A phenylalanine lies at the heart of this site on bacterial dihydrofolate reductase, among leucines and an isoleucine, with charged side chains around the rim. The binder is an 84-residue minibinder. All structures and binding outcomes here come from computation, not measurement.

Target: MISLLLAMDRNRVIGSENDLPWHLPNDLKFFKEVTTGHIIIMGRKTYESIGKPLPNRKNVVLTKRHTNYPEDIKVMDGLKAVLEWNEKHPSEEFFIIGGGSIFEQTLPYADRMYITLIDEAFAGDTYFPEFEQDEWKLTTKKKGEKNVKNPYDYYFLQYDRKVD

Starting binder: MSLKELIYEAAYEMMKELKKSGKIKSDGLSHIQYKAIALYVEEKLEEERKRGKKIPKSLPAQFEEEAGEVLKEVFKRLKELKKQ

Co-folded model of the target and the binder:
């Protein structure tokens, strides 16, 4: 199973050049709960921006570049290899965590999307691609708790791709 | 060293390391960088506790709730050191 995992604002902003105004501890908690012990897949630019593998997860970097990566990083040439690998492990859920180019490439093949929707409009320069709502079933919509530390209206959404 | 100081110092050292390696730029933290740094700090605190430091088992969860504010404060401090 191929799943996309992201947080975005009402305009599909997923990143900014400035300090992020939307650090949500409850979204961090959700990310941790769904990805711990699982395979996470990221583009080269995303890996370079975080600097090292995320702990307690199997880290995969999609790149055609031959570079030295730590032994605990799996490097794959592209999406075809990921899909073939996932077919051999049908009970495993692979999490695509970005960035925007990787989301765009993987969205046509994804079975599921976990979207934390923040009901605000933030300035940003990186977007989640538009997707056809009629191709996807909204299977979960859970309103997140708004409080002093999570000061926005936000929702944990799960979309499953329609089979027919 | 207080628990709050331990959290702050662990976050500061992690961000300083990433900044030295060129992984964090001066233009801010992305959404994924925020999550990554928070996870690195949690792991570091757990390692220090296993080495025998007096760190409560609840401290990683407490940091998780405070992570946004802690990392904003550390990032601001690192920007100020650049001006000096």
């Amino acid at each position: 199973m191929i799943s996309l995992l992201l947080a975005m604002d009402r305009n599909r902003v997923i990143g900014s050049e400035n300090d992020l105004p939307w650090h949500l501890p409850n979204d961090l908690k959700f990310f941790k709960e769904v990805t711990t012990g699982h395979i996470i897949i990221m583009g080269r630019k995303t890996y370079e921006s975080i600097g090292k593998p995320l702990p307690n997860r199997k880290n995969v970097v999609l790149t055609k570049r031959h570079t030295n990566y730590p032994e605990d990083i799996k490097v794959m040439d592209g999406l075809k290899a990921v899909l073939e690998w996932n077919e051999k492990h049908p009970s495993e859920e692979f999490f695509i965590i970005g960035g925007g180019s990787i989301f765009e490439q993987t969205l046509p093949y994804a079975d599921r999307m976990y979207i934390t929707l923040i009901d605000e409009a933030f300035a940003g320069d990186t977007y989640f691609p538009e997707f056809e709502q009629d191709e996807w079933k909204l299977t979960t919509k859970k309103k997140g708790e708004k409080n002093v530390k999570n000061p926005y209206d936000y929702y944990f959404l799960q979309y499953d791709r329609k089979v027919d | 060293m207080s628990l709050k100081e331990l959290i702050y110092e662990a976050a500061y050292e992690m961000m300083k390391e990433l900044k030295k390696s060129g992984k964090i730029k001066s233009d801010g933290l992305s959404h994924i960088q925020y999550k990554a740094i928070a996870l690195y700090v949690e792991e570091k605190l757990e390692e220090e506790r296993k080495r025998g430091k007096k760190i409560p088992k609840s401290l990683p969860a407490q940091f998780e709730e405070e992570a946004g504010e802690v990392l904003k404060e550390v990032f601001k401090r690192l920007k100020e050191l650049k001006k000096q």

Each candidate mutates the binder and is compared with the best design so far.

## Candidate 1

D27→N and G28→A alter loop residues that graze target E17, N18 and D19. Predicted binding goes up, and both are kept. A28 rests against target E17, while binder E43 gains a hydrogen bond to target N56 and binder E69 a salt bridge to target K149. Removing a negative charge near acidic residues may help, as may stiffening the loop.

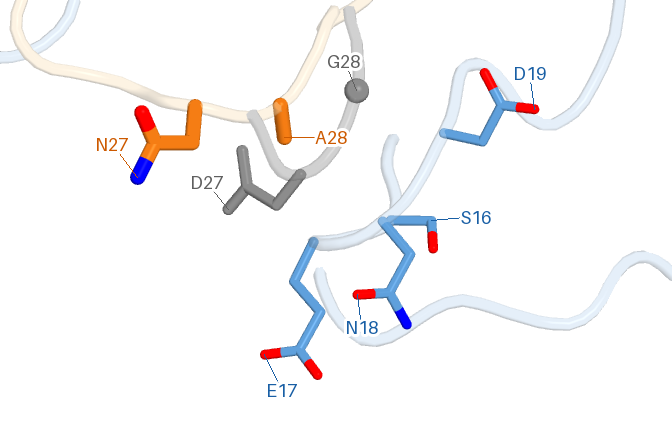
G28→A and D27→N near target S16 to D19, with old side chains gray, new ones orange and target residues blue. Here and below, any dashes link polar atoms that lie close in one sampled model; only those that persist from model to model count as bonds in the text.

## Candidate 2

L39→E replaces a helix 2 leucine lying against target F31, K32 and P55; E65→R replaces a helix 3 contact with target P25 and K149. According to the model, binding decreases sharply, and no reliable pose emerges. Burying a carboxylate beside target F31 is probably costly, and arginine may repel target K149.

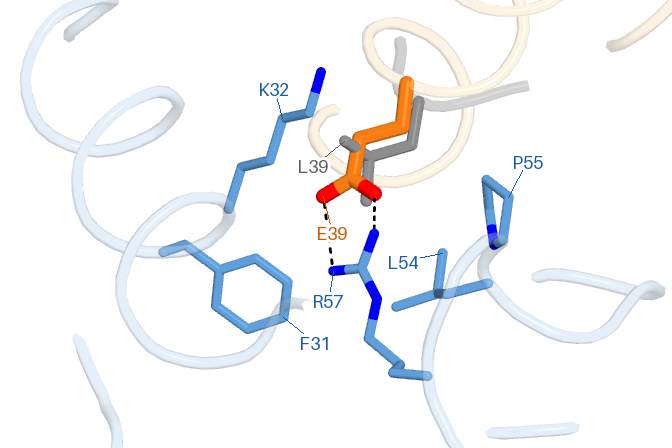
L39→E with target F31, K32, L54, P55 and R57.

## Candidate 3

S30→K, H31→P and E42→D change residues that respectively brush target L20, lie against target L20, P21 and W22, and pair with target K32. Predicted binding is impaired. D42 keeps the salt bridge, but P31 loses target W22, and binder Y40 loses its hydrogen bonds to the target backbone. Helix 2 may have shifted.

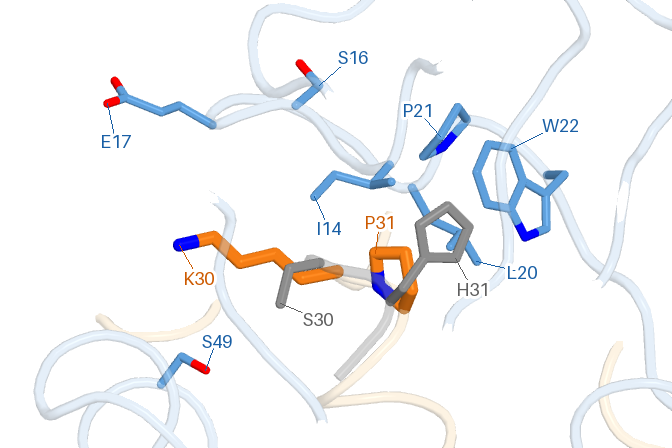
H31→P and S30→K with target residues including L20, P21 and W22.

## Candidate 4

Y34→P replaces a helix 2 ring touching target L20, H23 and L28. E64→D shortens a helix 3 residue that touches target P25, L28 and K29 and pairs with target K32. Predicted affinity falls steeply, with no dependable pose. Proline likely disrupts the helix, and aspartate may lack reach.

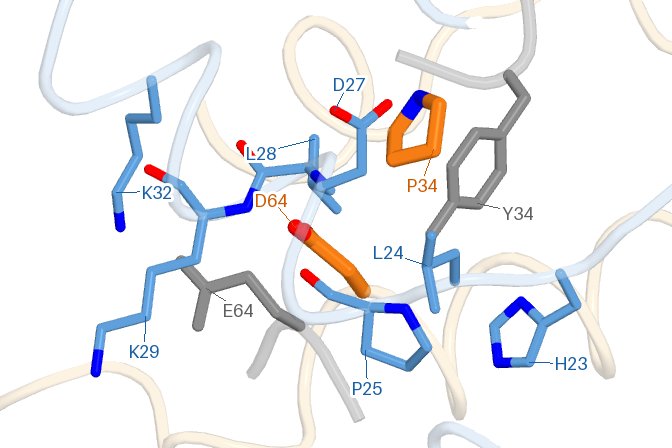
E64→D and Y34→P, overlaid on the earlier pose, near target H23, L28 and K32.

## Candidate 5

S26→N and F75→L change residues with no lasting target contact, while E43→D shortens one that touches target P55 and hydrogen-bonds to target N56. Modelled binding is enhanced, and all three carry forward. D43 keeps those contacts and N26 skims target E17 and N18, but binder Y40 loses its hydrogen bonds to the target backbone. The contacts do not explain the gain.

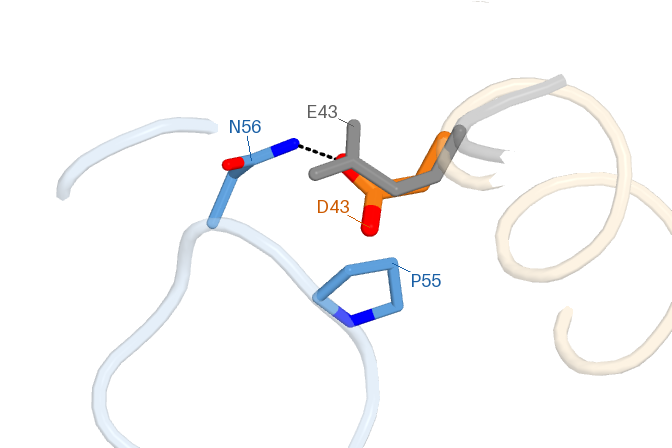
E43→D with target P55 and N56.

## Candidate 6

A28→G removes a methyl resting on target D19, and E42→P replaces a salt-bridge partner of target K32. The variant is predicted to bind far worse than the best design so far. G28 only brushes target N18, and P42 has no stable contact. Proline probably distorts helix 2 besides removing the charge pair.

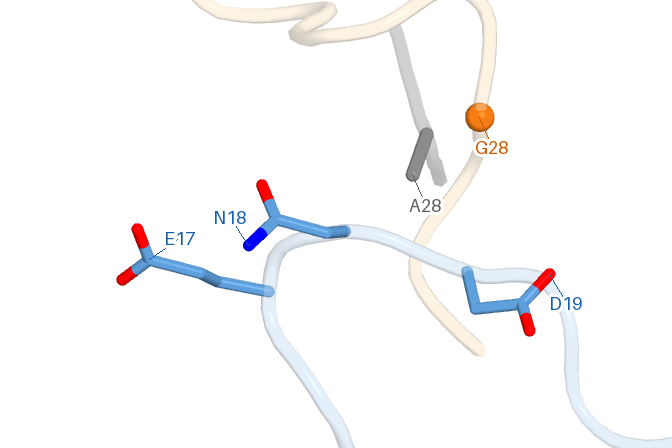
A28→G with target E17, N18 and D19.

## Candidate 7

A36→L and Y40→M alter helix 2 residues lying against target I50 and K52, respectively. Predicted binding goes far down, leaving no credible pose. Leucine may be too large beside target I50, and methionine lacks tyrosine's flat face.

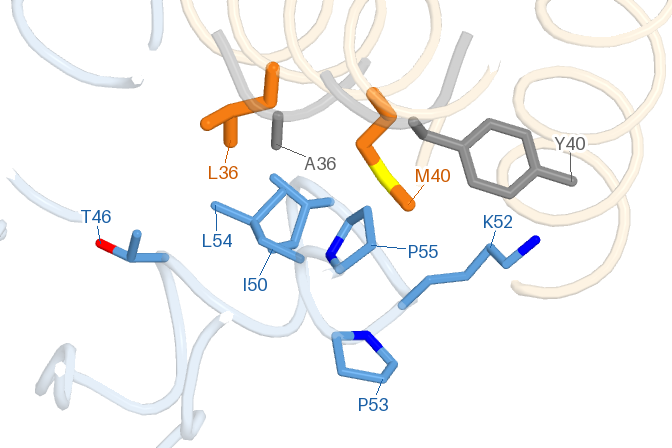
Y40→M and A36→L with target residues including I50, K52 and P55.

## Candidate 8

L29→S changes a loop residue grazing target D19 and L20; E64→L replaces the glutamate spanning target P25, L28, K29 and K32. The model indicates a large decrease in binding. S29 hydrogen-bonds to the backbone of target S16 and E17, but L64 retains only target L28. The lost salt bridge may outweigh the new bonds.

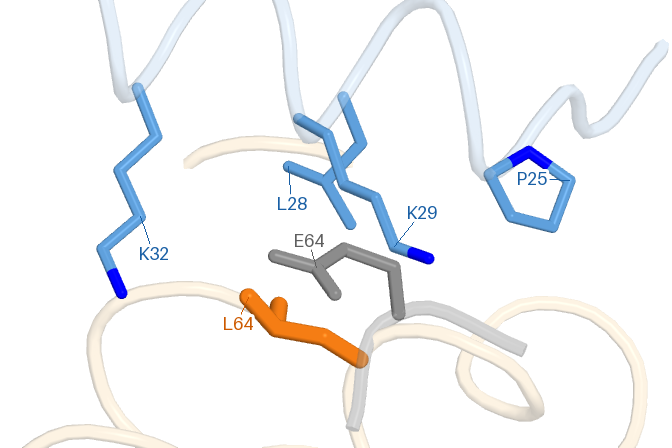
E64→L with target P25, L28, K29 and K32.

## Candidate 9

L18→E changes a helix 1 residue skimming target S49, I50 and G51, and E64→M replaces the same partner of target K32. Predicted binding is severely impaired, and the pose is uncertain. Methionine cannot form the salt bridge, while E18 may disturb the binder's own packing.

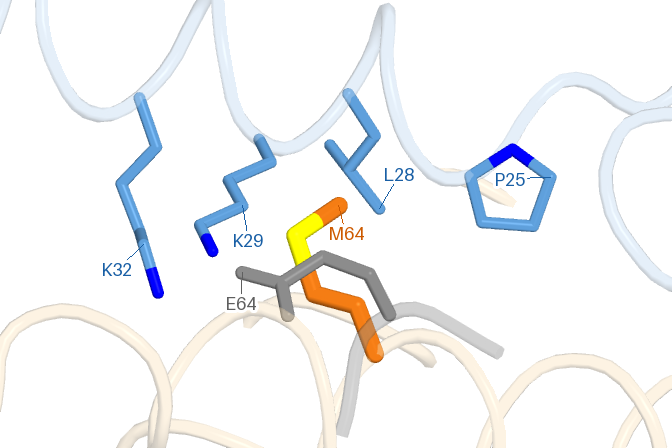
E64→M, overlaid on the earlier pose, with target P25, L28, K29 and K32.

## Candidate 10

Y40→W enlarges the ring resting on target K52, and K72→E reverses a helix 3 charge grazing target H23. Predicted affinity rises, and both are kept. W40 spreads across target I50, K52 and P55 and hydrogen-bonds to the backbone of target P53, while E72 remains peripheral. The indole probably suits this loop by offering both a broad surface and an NH donor.

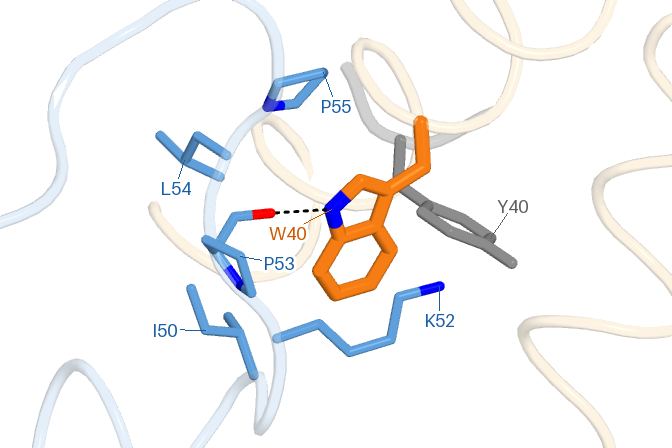
Y40→W with target I50, K52, P53, L54 and P55.

## Candidate 11

I37→V trims a helix 2 residue with no lasting target contact, and E72→K restores lysine at the position skimming target H23. Modelled binding is essentially unaltered, so neither is adopted. K72 settles against target H23. This suggests that W40 supplied most of the previous gain.

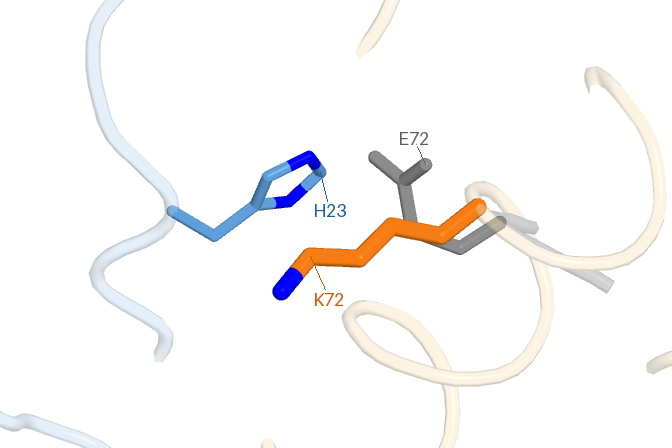
E72→K with target H23.

## Candidate 12

K25→R changes a loop residue without steady target contact, Q33→S shortens a hydrogen-bond donor to the backbone of target S49, and Y34→H shrinks the ring against target L20, H23 and L28. The prediction is for much worse binding, with no trustworthy pose. Serine may fall short, and histidine offers less nonpolar surface.

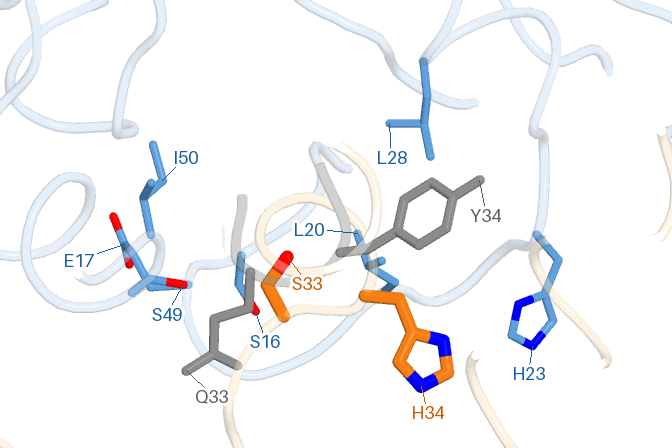
Y34→H and Q33→S with target residues including L20, H23, L28 and S49.

## Candidate 13

A38→F enlarges a helix 2 contact with target L28, and E72→K again changes the residue near target H23. Predicted binding goes down. F38 touches target L28 and K32, but binder K35 loses its salt bridge to target D27, and binder E64 leaves target P25 and L28. Since E72→K appeared harmless in candidate 11, crowding by phenylalanine is the likelier cause.

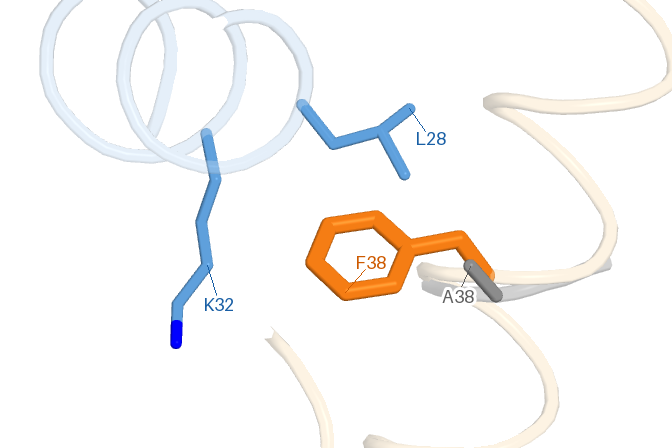
A38→F with target L28 and K32.

## Candidate 14

K23→S shortens a loop residue lying along target S49 to G51, and S30→Q changes one brushing target N18 and L20. K35→L replaces the lysine that pairs with target D27 and touches target L28 and F31. According to the model, binding decreases greatly, and no convincing pose remains. Leucine could leave target D27 buried without a partner, though the other mutations may contribute.

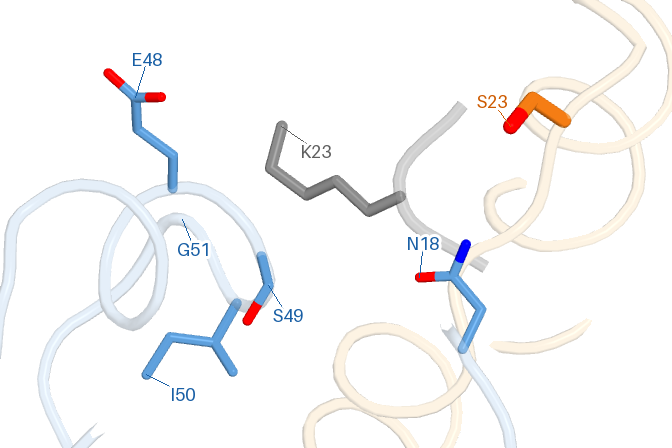
K23→S, overlaid on the earlier pose, near target S49, I50 and G51.

## Candidate 15

L29→F changes a residue whose backbone hydrogen-bonds to that of target L20; Y34→D replaces the ring against target L20, H23 and L28. Predicted binding is heavily impaired, without a reliable pose. Aspartate likely suits those leucines poorly, and phenylalanine may displace the binder's loop.

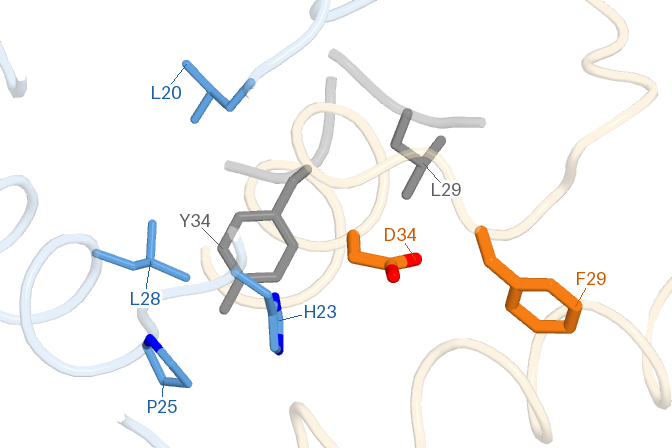
Y34→D and L29→F with target L20, H23, P25 and L28.

## Candidate 16

A38→V, L39→V and E42→R alter helix 2 residues that respectively touch target L28, lie against target F31, K32, P55 and R57, and pair with target K32. Predicted affinity falls sharply, and the pose is unresolved. Valines tend to weaken helices, and arginine would face a like charge.

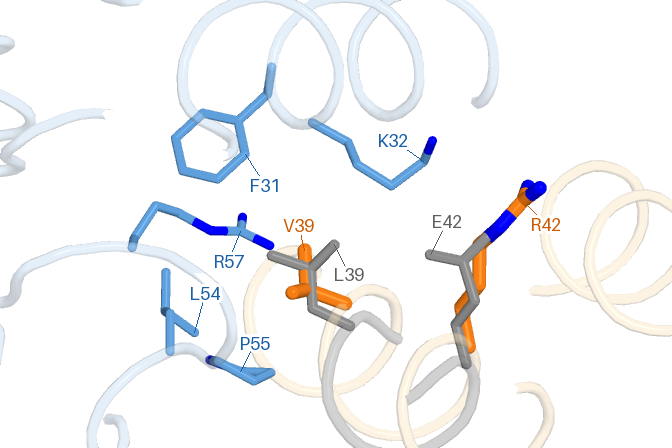
L39→V and E42→R with target F31, K32, L54, P55 and R57.

## The resulting design

Candidate 10 is the best overall, with a confidently modelled interface and far better predicted binding than the start. It carries S26→N, D27→N, G28→A, Y40→W, E43→D, K72→E and F75→L.

Final binder: MSLKELIYEAAYEMMKELKKSGKIKNNALSHIQYKAIALWVEDKLEEERKRGKKIPKSLPAQFEEEAGEVLEEVLKRLKELKKQ

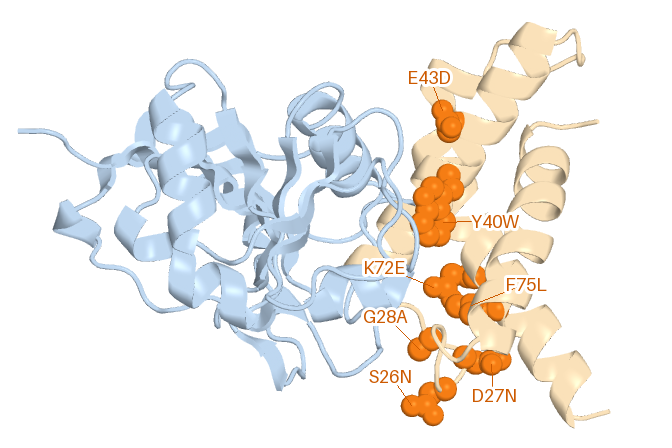
The final complex, with the target pale blue, the binder pale orange and side chains that differ from the start as orange spheres.

## What the target wants

The predictions favor a binder whose helix 2 carries the interface, though mutations always came in groups, so individual roles are inferred. Nonpolar contact comes from binder Y34 against target L20 and L28, binder L39 against target F31, and binder W40 across target I50 to P55. Small alanines at binder positions 36 and 38 appear to permit a close approach.

Polar partners complete the fit: binder K35 for target D27, binder E42 and E64 for target K32, and binder H31 and Q33 for the target backbone. Binder positions 37 and 72 seem more tolerant.

The predictions argue against prolines in helix 2, bulk at its alanines, acids at binder positions 34 and 39, and shortening or neutralizing binder E64.